Client: My target is an HTH arsR-type domain-containing protein: MPRSTAVANPTPPAPPPEHAIDMLRDSAAQACAVLKAMAHEDRLLLLCQLTQGERNVGELETLVGLHQPSLSQHLGVLRDEGLVATRREGKYIYYRLASAEVVQIMRTLWSLYCGKALPPS

The starting design is an 88-residue minibinder: DENEKVEYIREVNGKKYTFVWLPESPSSLMVFDEDGNFLMMLQQDRNDPDDVDVDGNVPDDEELKEELIKVMKEIMDEIKEEYYDAFQ

Backbone model:
């Protein structure tokens, strides 16, 4: 029986070292921006509530115990970093999570600090 | 610290309003009336300055709301010139 020789395609050359570090630096800057936006007790609580569903401002105020203008200030920080998004329904604006990365980060923090998965909805 | 907030005072229809900018939310302005009551937050899209979301205790007066949004856009143009790095 003839043996066939498997020929693998050669691996592409690695990018230059300067290019590799610049890409890592860009990724670190993006991660740092997300972490900075999350780095507040009230913003973590807002994100936690939004894992359970879309909420308007009045609902978030009640659920988290925040009042204006602090509530709007925190929501603005989260929105500017793309962690939450909005939709308008009549007089109400509803917030929802807009970042899969934030969901994963929240699950890790919850597991480490609360010893369990995120609360069931 | 919160000392980095920037305030802009403008008169609209004979009344003074305070617009508060925070570097950590560069595309947003909080609006307070002359009595210091929080009225609304104006959130401008980073790529479309005409796309503005409004949240908070939004006035029922649509003409006032439109005028405050117009003033906000002018203030955001000043902020983008002065604090260019915040939008990079």
């Amino acid at each position: 029986m003839p043996r066939s020789t498997a020929v693998a395609n050669p691996t592409p050359p690695a990018p230059p070292p300067e290019h590799a570090i610049d890409m890592l630096r860009d990724s670190a800057a993006q991660a740092c921006a997300v972490l900075k936006a999350m780095a507040h007790e009230d913003r973590l609580l807002l994100l936690c509530q939004l894992t359970q569903g879309e909420r308007n401002v009045g609902e978030l105020e009640t659920l988290v115990g925040l009042h204006q203008p602090s509530l709007s200030q925190h929501l603005g920080v989260l929105r500017d970093e793309g962690l939450v998004a909005t939709r308008r329904e009549g007089k109400y604006i509803y917030y929802r999570l807009a970042s899969a990365e934030v969901v994963q980060i929240m699950r890790t923090l919850w597991s480490l600090y609360c010893g369990k998965a995120l609360p069931p909805s | 610290d919160e000392n980095e907030k920037v305030e802009y005072i403008r008169e609209v229809n004979g009344k003074k309003y305070t617009f508060v900018w925070l570097p950590e939310s560069p595309s947003s302005l909080m609006v307070f009336d002359e009595d210091g009551n929080f009225l609304m937050m104006l959130q401008q899209d980073r790529n479309d300055p005409d796309d503005v979301d409004v949240d908070g205790n939004v006035p029922d007066d649509e003409e006032l709301k439109e005028e405050l949004i117009k003033v906000m856009k002018e203030i955001m143009d000043e902020i983008k010139e002065e604090y260019y790095d915040a939008f990079q």

How does it sit?

Consultant: All structures and binding outcomes here are computed predictions, not measurements. The binder lies along the target helix running from Pro69 to Asp80. Binder Phe32 and Phe38 cover Pro69, Leu22 and Met30 meet Gln73, and the loop from Glu24 to Ser27 reaches Val77 and Asp80. Binder strand residues Gln43, Asp53 and Asp55 face target Arg79 and the neighbouring strands.

Client: With Leu22Pro and Pro26His, how would the binder fare?

Consultant: Likely far worse than the start. Binder Leu22 and Pro26 rest against target Gln73 and Asp80, and the variant cannot be placed reliably. Adding one proline and removing another may reshape the loop, but neither change can be blamed alone.

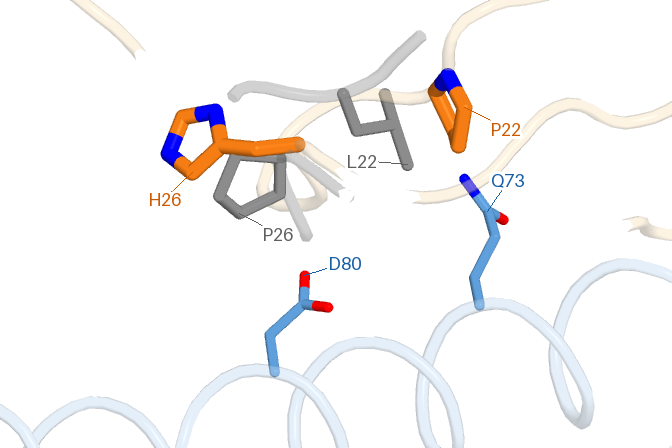
Leu22Pro and Pro26His near target Gln73 and Asp80, with old side chains gray, new ones orange and target residues blue. Only one of the repeated predictions is pictured each time, with dashes for its possible hydrogen bonds; the description keeps to bonds found in a majority of the models.

Client: Would Phe38Trp with Gln43Arg hurt its grip?

Consultant: Yes, predicted binding weakens greatly. Binder Phe38 touches target Gln68, Pro69 and Ser72, while Gln43 hydrogen-bonds to Arg79 and Tyr95. No dependable arrangement emerges for the variant. The larger ring may crowd its site, or the new arginine may repel Arg79.

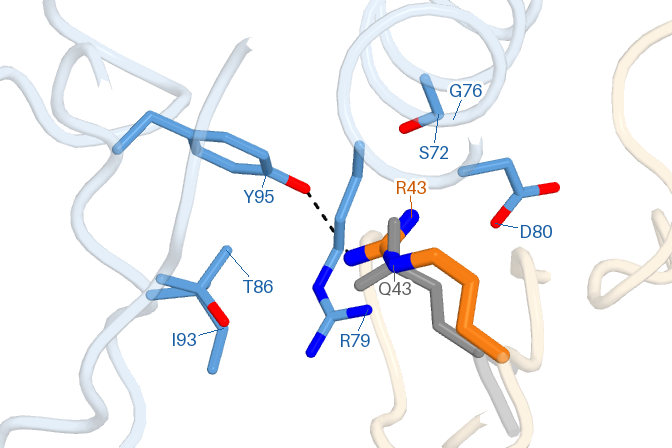
Gln43Arg beside target Arg79 and Tyr95.

Client: If the design acquires Glu24Ile and Asp55Asn, which way does binding move?

Consultant: Upward, most likely, making this the best design so far. Binder position 24 keeps touching target Val77, now with a hydrophobic side chain. Binder Asn55 gives up the aspartate's packing against Val57 and Ile93, but hydrogen-bonds to Ser72 as well as Tyr95. Either change could be responsible, and both carry forward.

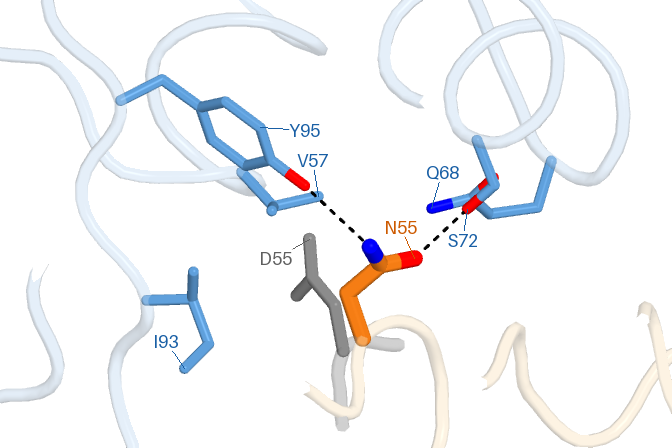
Asp55Asn among target Val57, Ser72, Ile93 and Tyr95.

Client: How would you rate Phe38Leu?

Consultant: Very harmful, most likely. The binder's ring lies against target Gln68 and Pro69, and with leucine the binding arrangement becomes uncertain. Aromatic faces often stack well on proline, which a smaller aliphatic group may fail to reproduce.

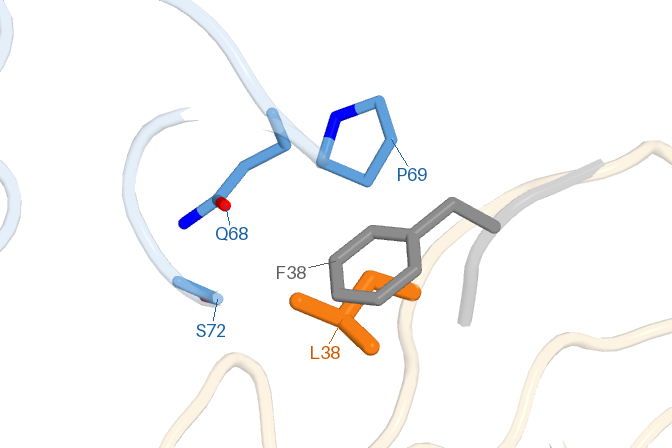
Phe38Leu beside target Gln68, Pro69 and Ser72.

Client: Does the Phe38Ile variant lose affinity?

Consultant: Yes, a large loss is predicted. Isoleucine also leaves the binder without a trustworthy placement. This suggests that covering target Gln68 and Pro69 takes phenylalanine's size or flat shape as well as its hydrophobicity.

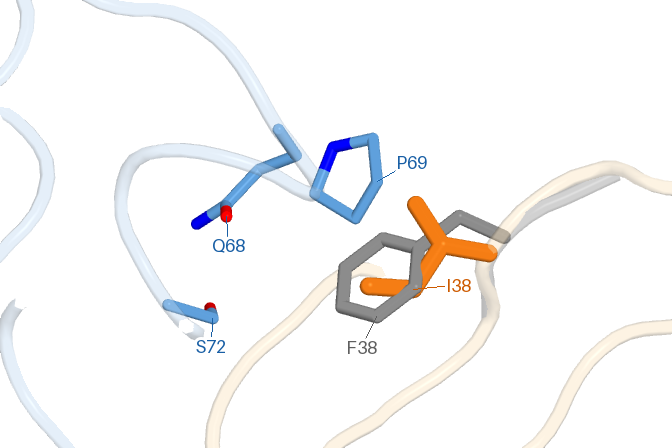
Phe38Ile laid onto the earlier design's pose, near target Gln68, Pro69 and Ser72.

Client: How would Ile24Trp with Val52Asp compare with the best design so far?

Consultant: Likely worse. Binder Ile24 sits against target Val77, which the bulkier tryptophan only grazes. Binder Val52 makes a backbone hydrogen bond to target Arg88, whereas aspartate hardly reaches it despite their opposite charges. Aspartate may suit that strand poorly, though either change could explain the decline.

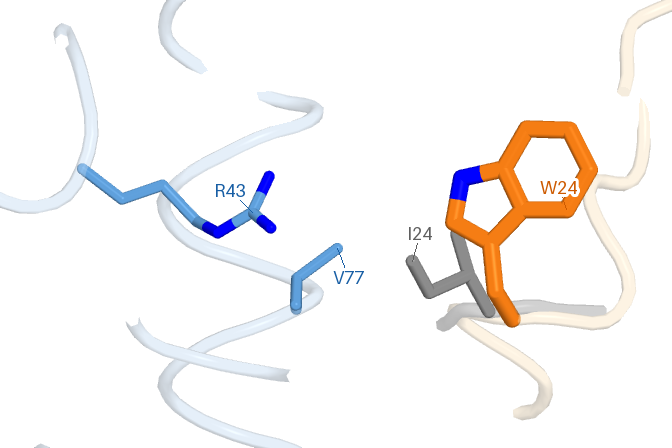
Ile24Trp near target Arg43 and Val77.

Client: Would Arg46Leu hurt the binder's grip?

Consultant: Yes, it is expected to weaken binding. Arg46, in a binder loop, forms a salt bridge with target Asp80. Leucine has no charge to offer and finds no lasting contact, which plausibly accounts for the loss.

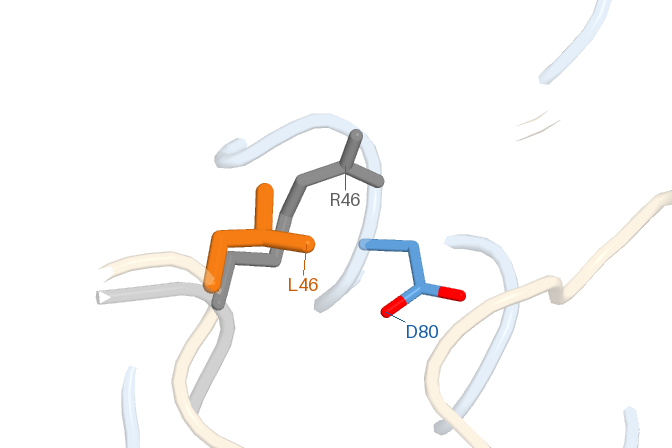
Arg46Leu near target Asp80.

Client: Suppose the binder acquires Asn55Tyr. Where does binding go?

Consultant: Downward, most likely. Binder Asn55 hydrogen-bonds to target Ser72 and Tyr95. Tyrosine keeps the Tyr95 bond and presses against both residues, plus Val57 and Ile93. However, binder Met41 and Gln43 lose their contacts with target Gly76, so the ring may gain its packing by displacing the neighbouring strand.

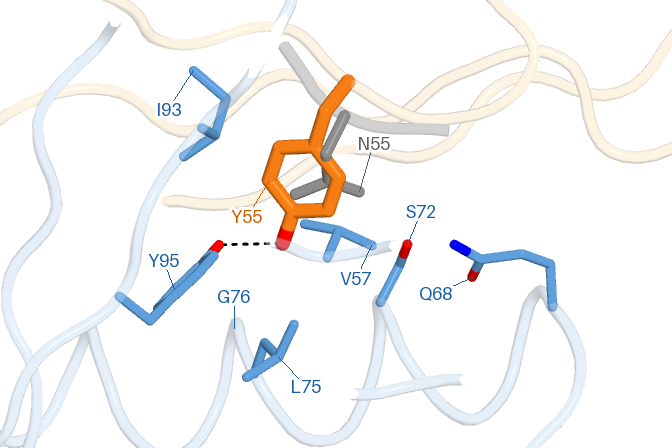
Asn55Tyr among target Val57, Ser72, Gly76, Ile93 and Tyr95.

Client: How do you rate Ser27Lys with Asp53Glu?

Consultant: Most likely very harmful. Binder Ser27 holds target Asp80 through backbone and side-chain hydrogen bonds, while Asp53 forms salt bridges with Arg79 and Arg88 and bonds to Thr86. The variant has no convincing fit. Both sites may need short side chains, but their effects cannot be separated.

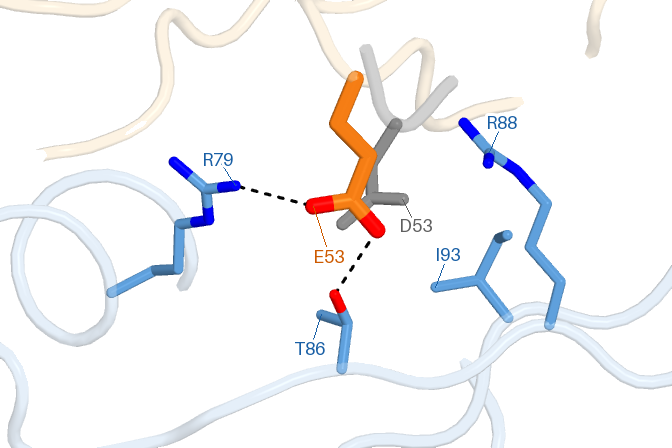
Asp53Glu beside target Arg79, Thr86 and Arg88.

Client: Does the Gln43Met variant lose affinity?

Consultant: No, it gains a great deal of predicted affinity and becomes the best design so far. Methionine gives up glutamine's hydrogen bond to the target Gly76 backbone but still lies along Arg79. A flexible, nonpolar chain may better suit the hydrocarbon stem of that arginine. Binder Gln44 also gains a backbone bond to Arg79, and binder Ser25 and Asn55 settle against Gly76 and Tyr95 respectively, although Arg46 loses its salt bridge to target Asp80.

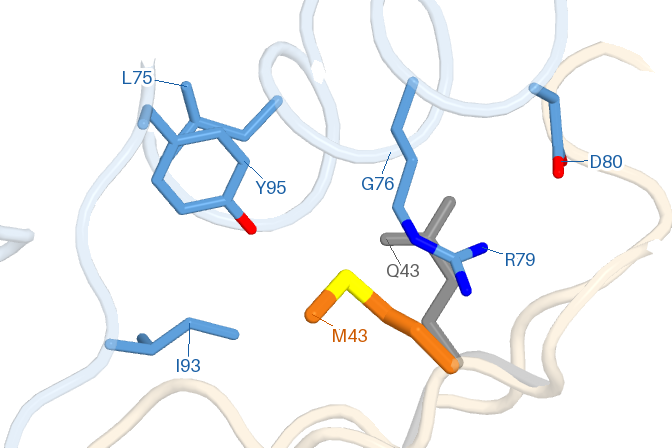
Gln43Met among target Gly76, Arg79 and Tyr95.

Client: Were that design to carry Leu22Arg and Ile24Glu, how would it fare?

Consultant: Likely on par, so neither change is kept. Both binder residues retain their packing, on target Gln73 and Val77 respectively, and both add hydrogen bonds to Gln73. Binder Met30 and Met43 also broaden their contacts. The additions bring no clear benefit, perhaps because charged groups pay to shed water.

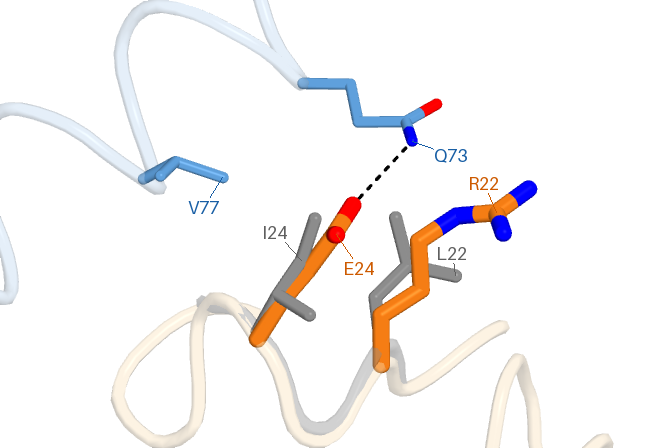
Leu22Arg and Ile24Glu beside target Gln73 and Val77.

Client: Would Val52Ile with Glu78Ile loosen its hold?

Consultant: Yes, modelled binding weakens. Binder position 52 keeps its backbone bond to target Arg88, and position 78, in the binder's helix, has no persistent target contact either way. Elsewhere, binder Arg46 regains its salt bridge, while Ser25 loses its packing against target Gly76 and Gln44 its bond to Arg79. Contacts at the changed positions do not explain the result.

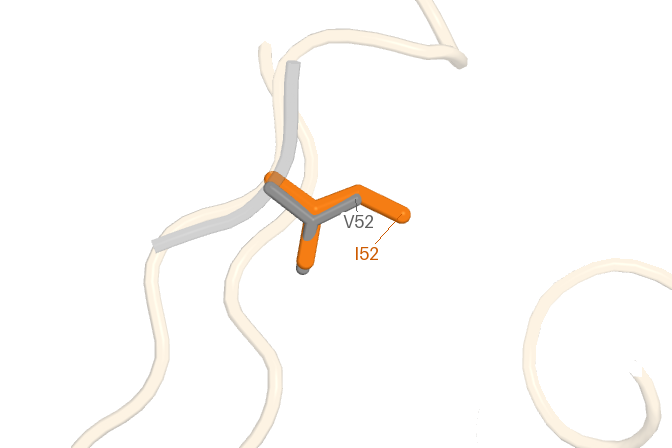
Val52Ile, with no target residue close enough to be drawn.

Client: With Phe38Leu and Asp45Leu, which direction would binding take?

Consultant: Sharply downward, most likely. Binder Phe38 covers target Gln68 and Pro69, while loop residue Asp45 only brushes Arg79. The variant's placement is unresolved. Phe38Leu alone is damaging in an earlier design, so it could be enough here too.

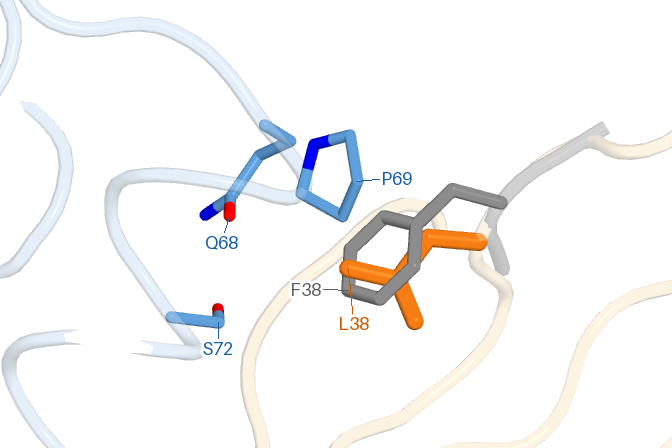
Phe38Leu superimposed on the earlier design's pose, beside target Gln68, Pro69 and Ser72.

Client: What is your rating of Leu22Arg with Met30Leu?

Consultant: Beneficial, most likely, and both changes join the best design so far. Binder Arg22 still leans on target Gln73 and adds a hydrogen bond to its backbone. On a binder strand, Leu30 preserves methionine's contact with Gln73, and Asn55 gains a bond to target Ser72. Leu22Arg gives no clear gain alongside Ile24Glu, so its partner seems to matter, but neither change is isolated.

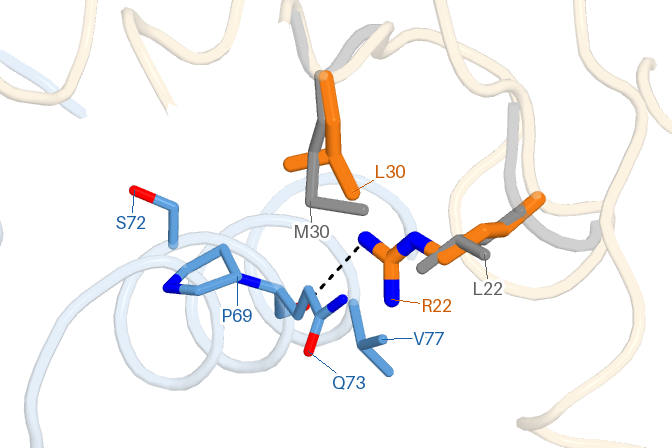
Leu22Arg and Met30Leu near target Ser72, Gln73 and Val77.

Client: Does Ser27Lys with Asp53Tyr cost affinity?

Consultant: Yes, the computed loss is large. Binder Lys27 keeps the backbone bond to target Asp80 but replaces serine's side-chain bond with simple contact. Binder Tyr53 lies against Thr86, Arg88 and Ile93, without aspartate's hydrogen bond to Thr86 or salt bridge to Arg88. Bulk seems a poor substitute for these polar links, though each change's share is unknown.

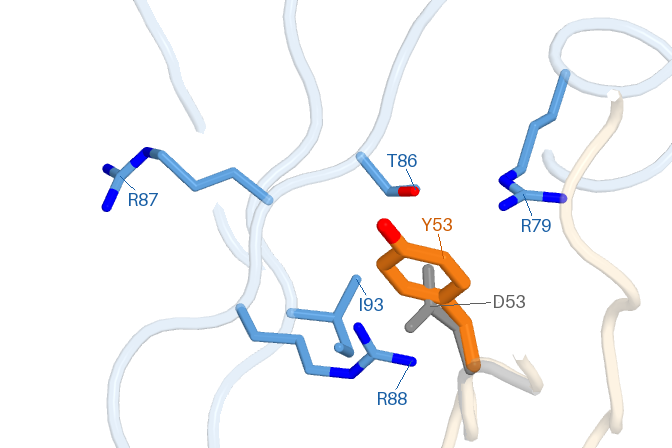
Asp53Tyr beside target Thr86, Arg88 and Ile93.

Client: How would the binder fare with Arg22Tyr?

Consultant: Likely worse than the best design so far. Tyrosine still touches target Gln73 but lacks arginine's bond to its backbone. Binder Ser25 also loses hydrogen bonds to target Gly76 and Asp80, suggesting that the effect spreads along the loop.

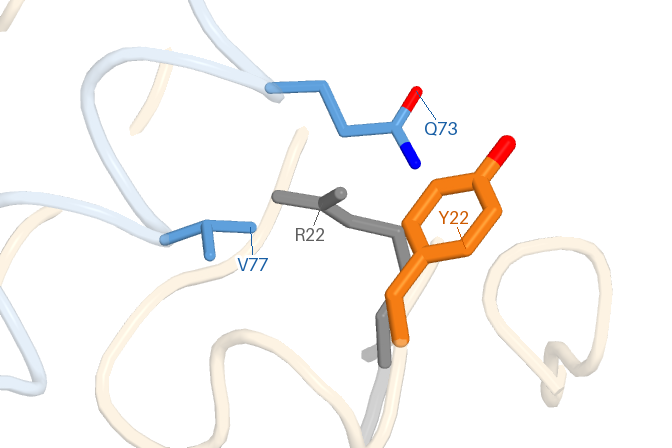
Arg22Tyr near target Gln73 and Val77.

Client: Would Pro26Lys hurt its grip?

Consultant: No, predicted binding holds about steady, and proline stays. Binder Pro26 rests against target Asp80, whereas lysine makes a salt bridge and a backbone hydrogen bond with it. Binder Ser25 loses its own bond to Asp80, so the gains and losses may cancel.

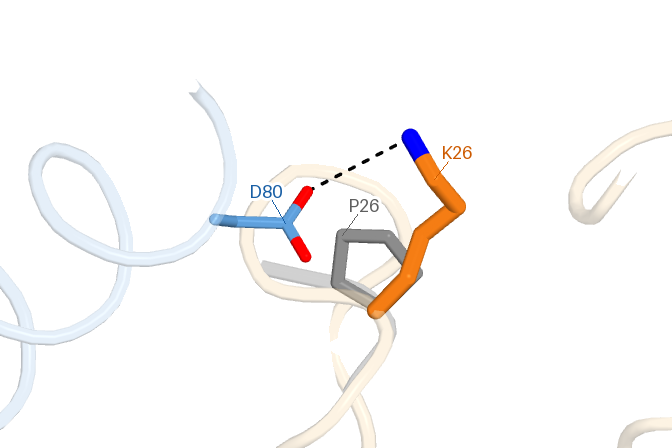
Pro26Lys beside target Asp80.

Client: Which design is best overall?

Consultant: The one carrying Leu22Arg, Glu24Ile, Met30Leu, Gln43Met and Asp55Asn. It is predicted to bind far better than the start, with a confidently modelled interface. Its sequence is: DENEKVEYIREVNGKKYTFVWRPISPSSLLVFDEDGNFLMMLMQDRNDPDDVDVNGNVPDDEELKEELIKVMKEIMDEIKEEYYDAFQ

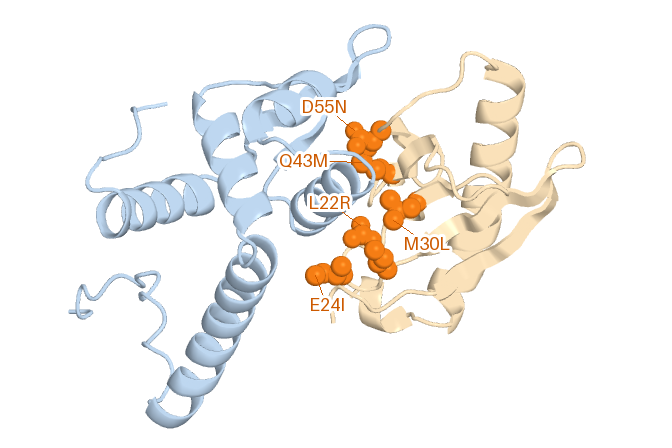
The whole final complex, with the target pale blue, the binder pale orange and side chains that differ from the start as orange spheres.

Client: What does this target want from a binder?

Consultant: The predictions favor nonpolar cover along the target helix. The clearest cases are binder Phe38 against Gln68 and Pro69, and binder Met43 along Arg79. Binder Ile24 at Val77 and Leu30 at Gln73 fit that picture, though each arrives with another change.

Around that cover, they favor well-placed polar groups: binder Arg22 reaching the Gln73 backbone, Ser25, Ser27 and Arg46 engaging Asp80, Asp53 meeting Thr86 and Arg88, and a compact Asn55 linking Ser72 and Tyr95.

They argue against leucine or isoleucine at binder position 38, tyrosine at 22 or 55, leucine at 46, and enlarging 27 and 53 together. Extra contacts alone do not ensure better predicted binding, so judge each change by what its neighbours keep as well.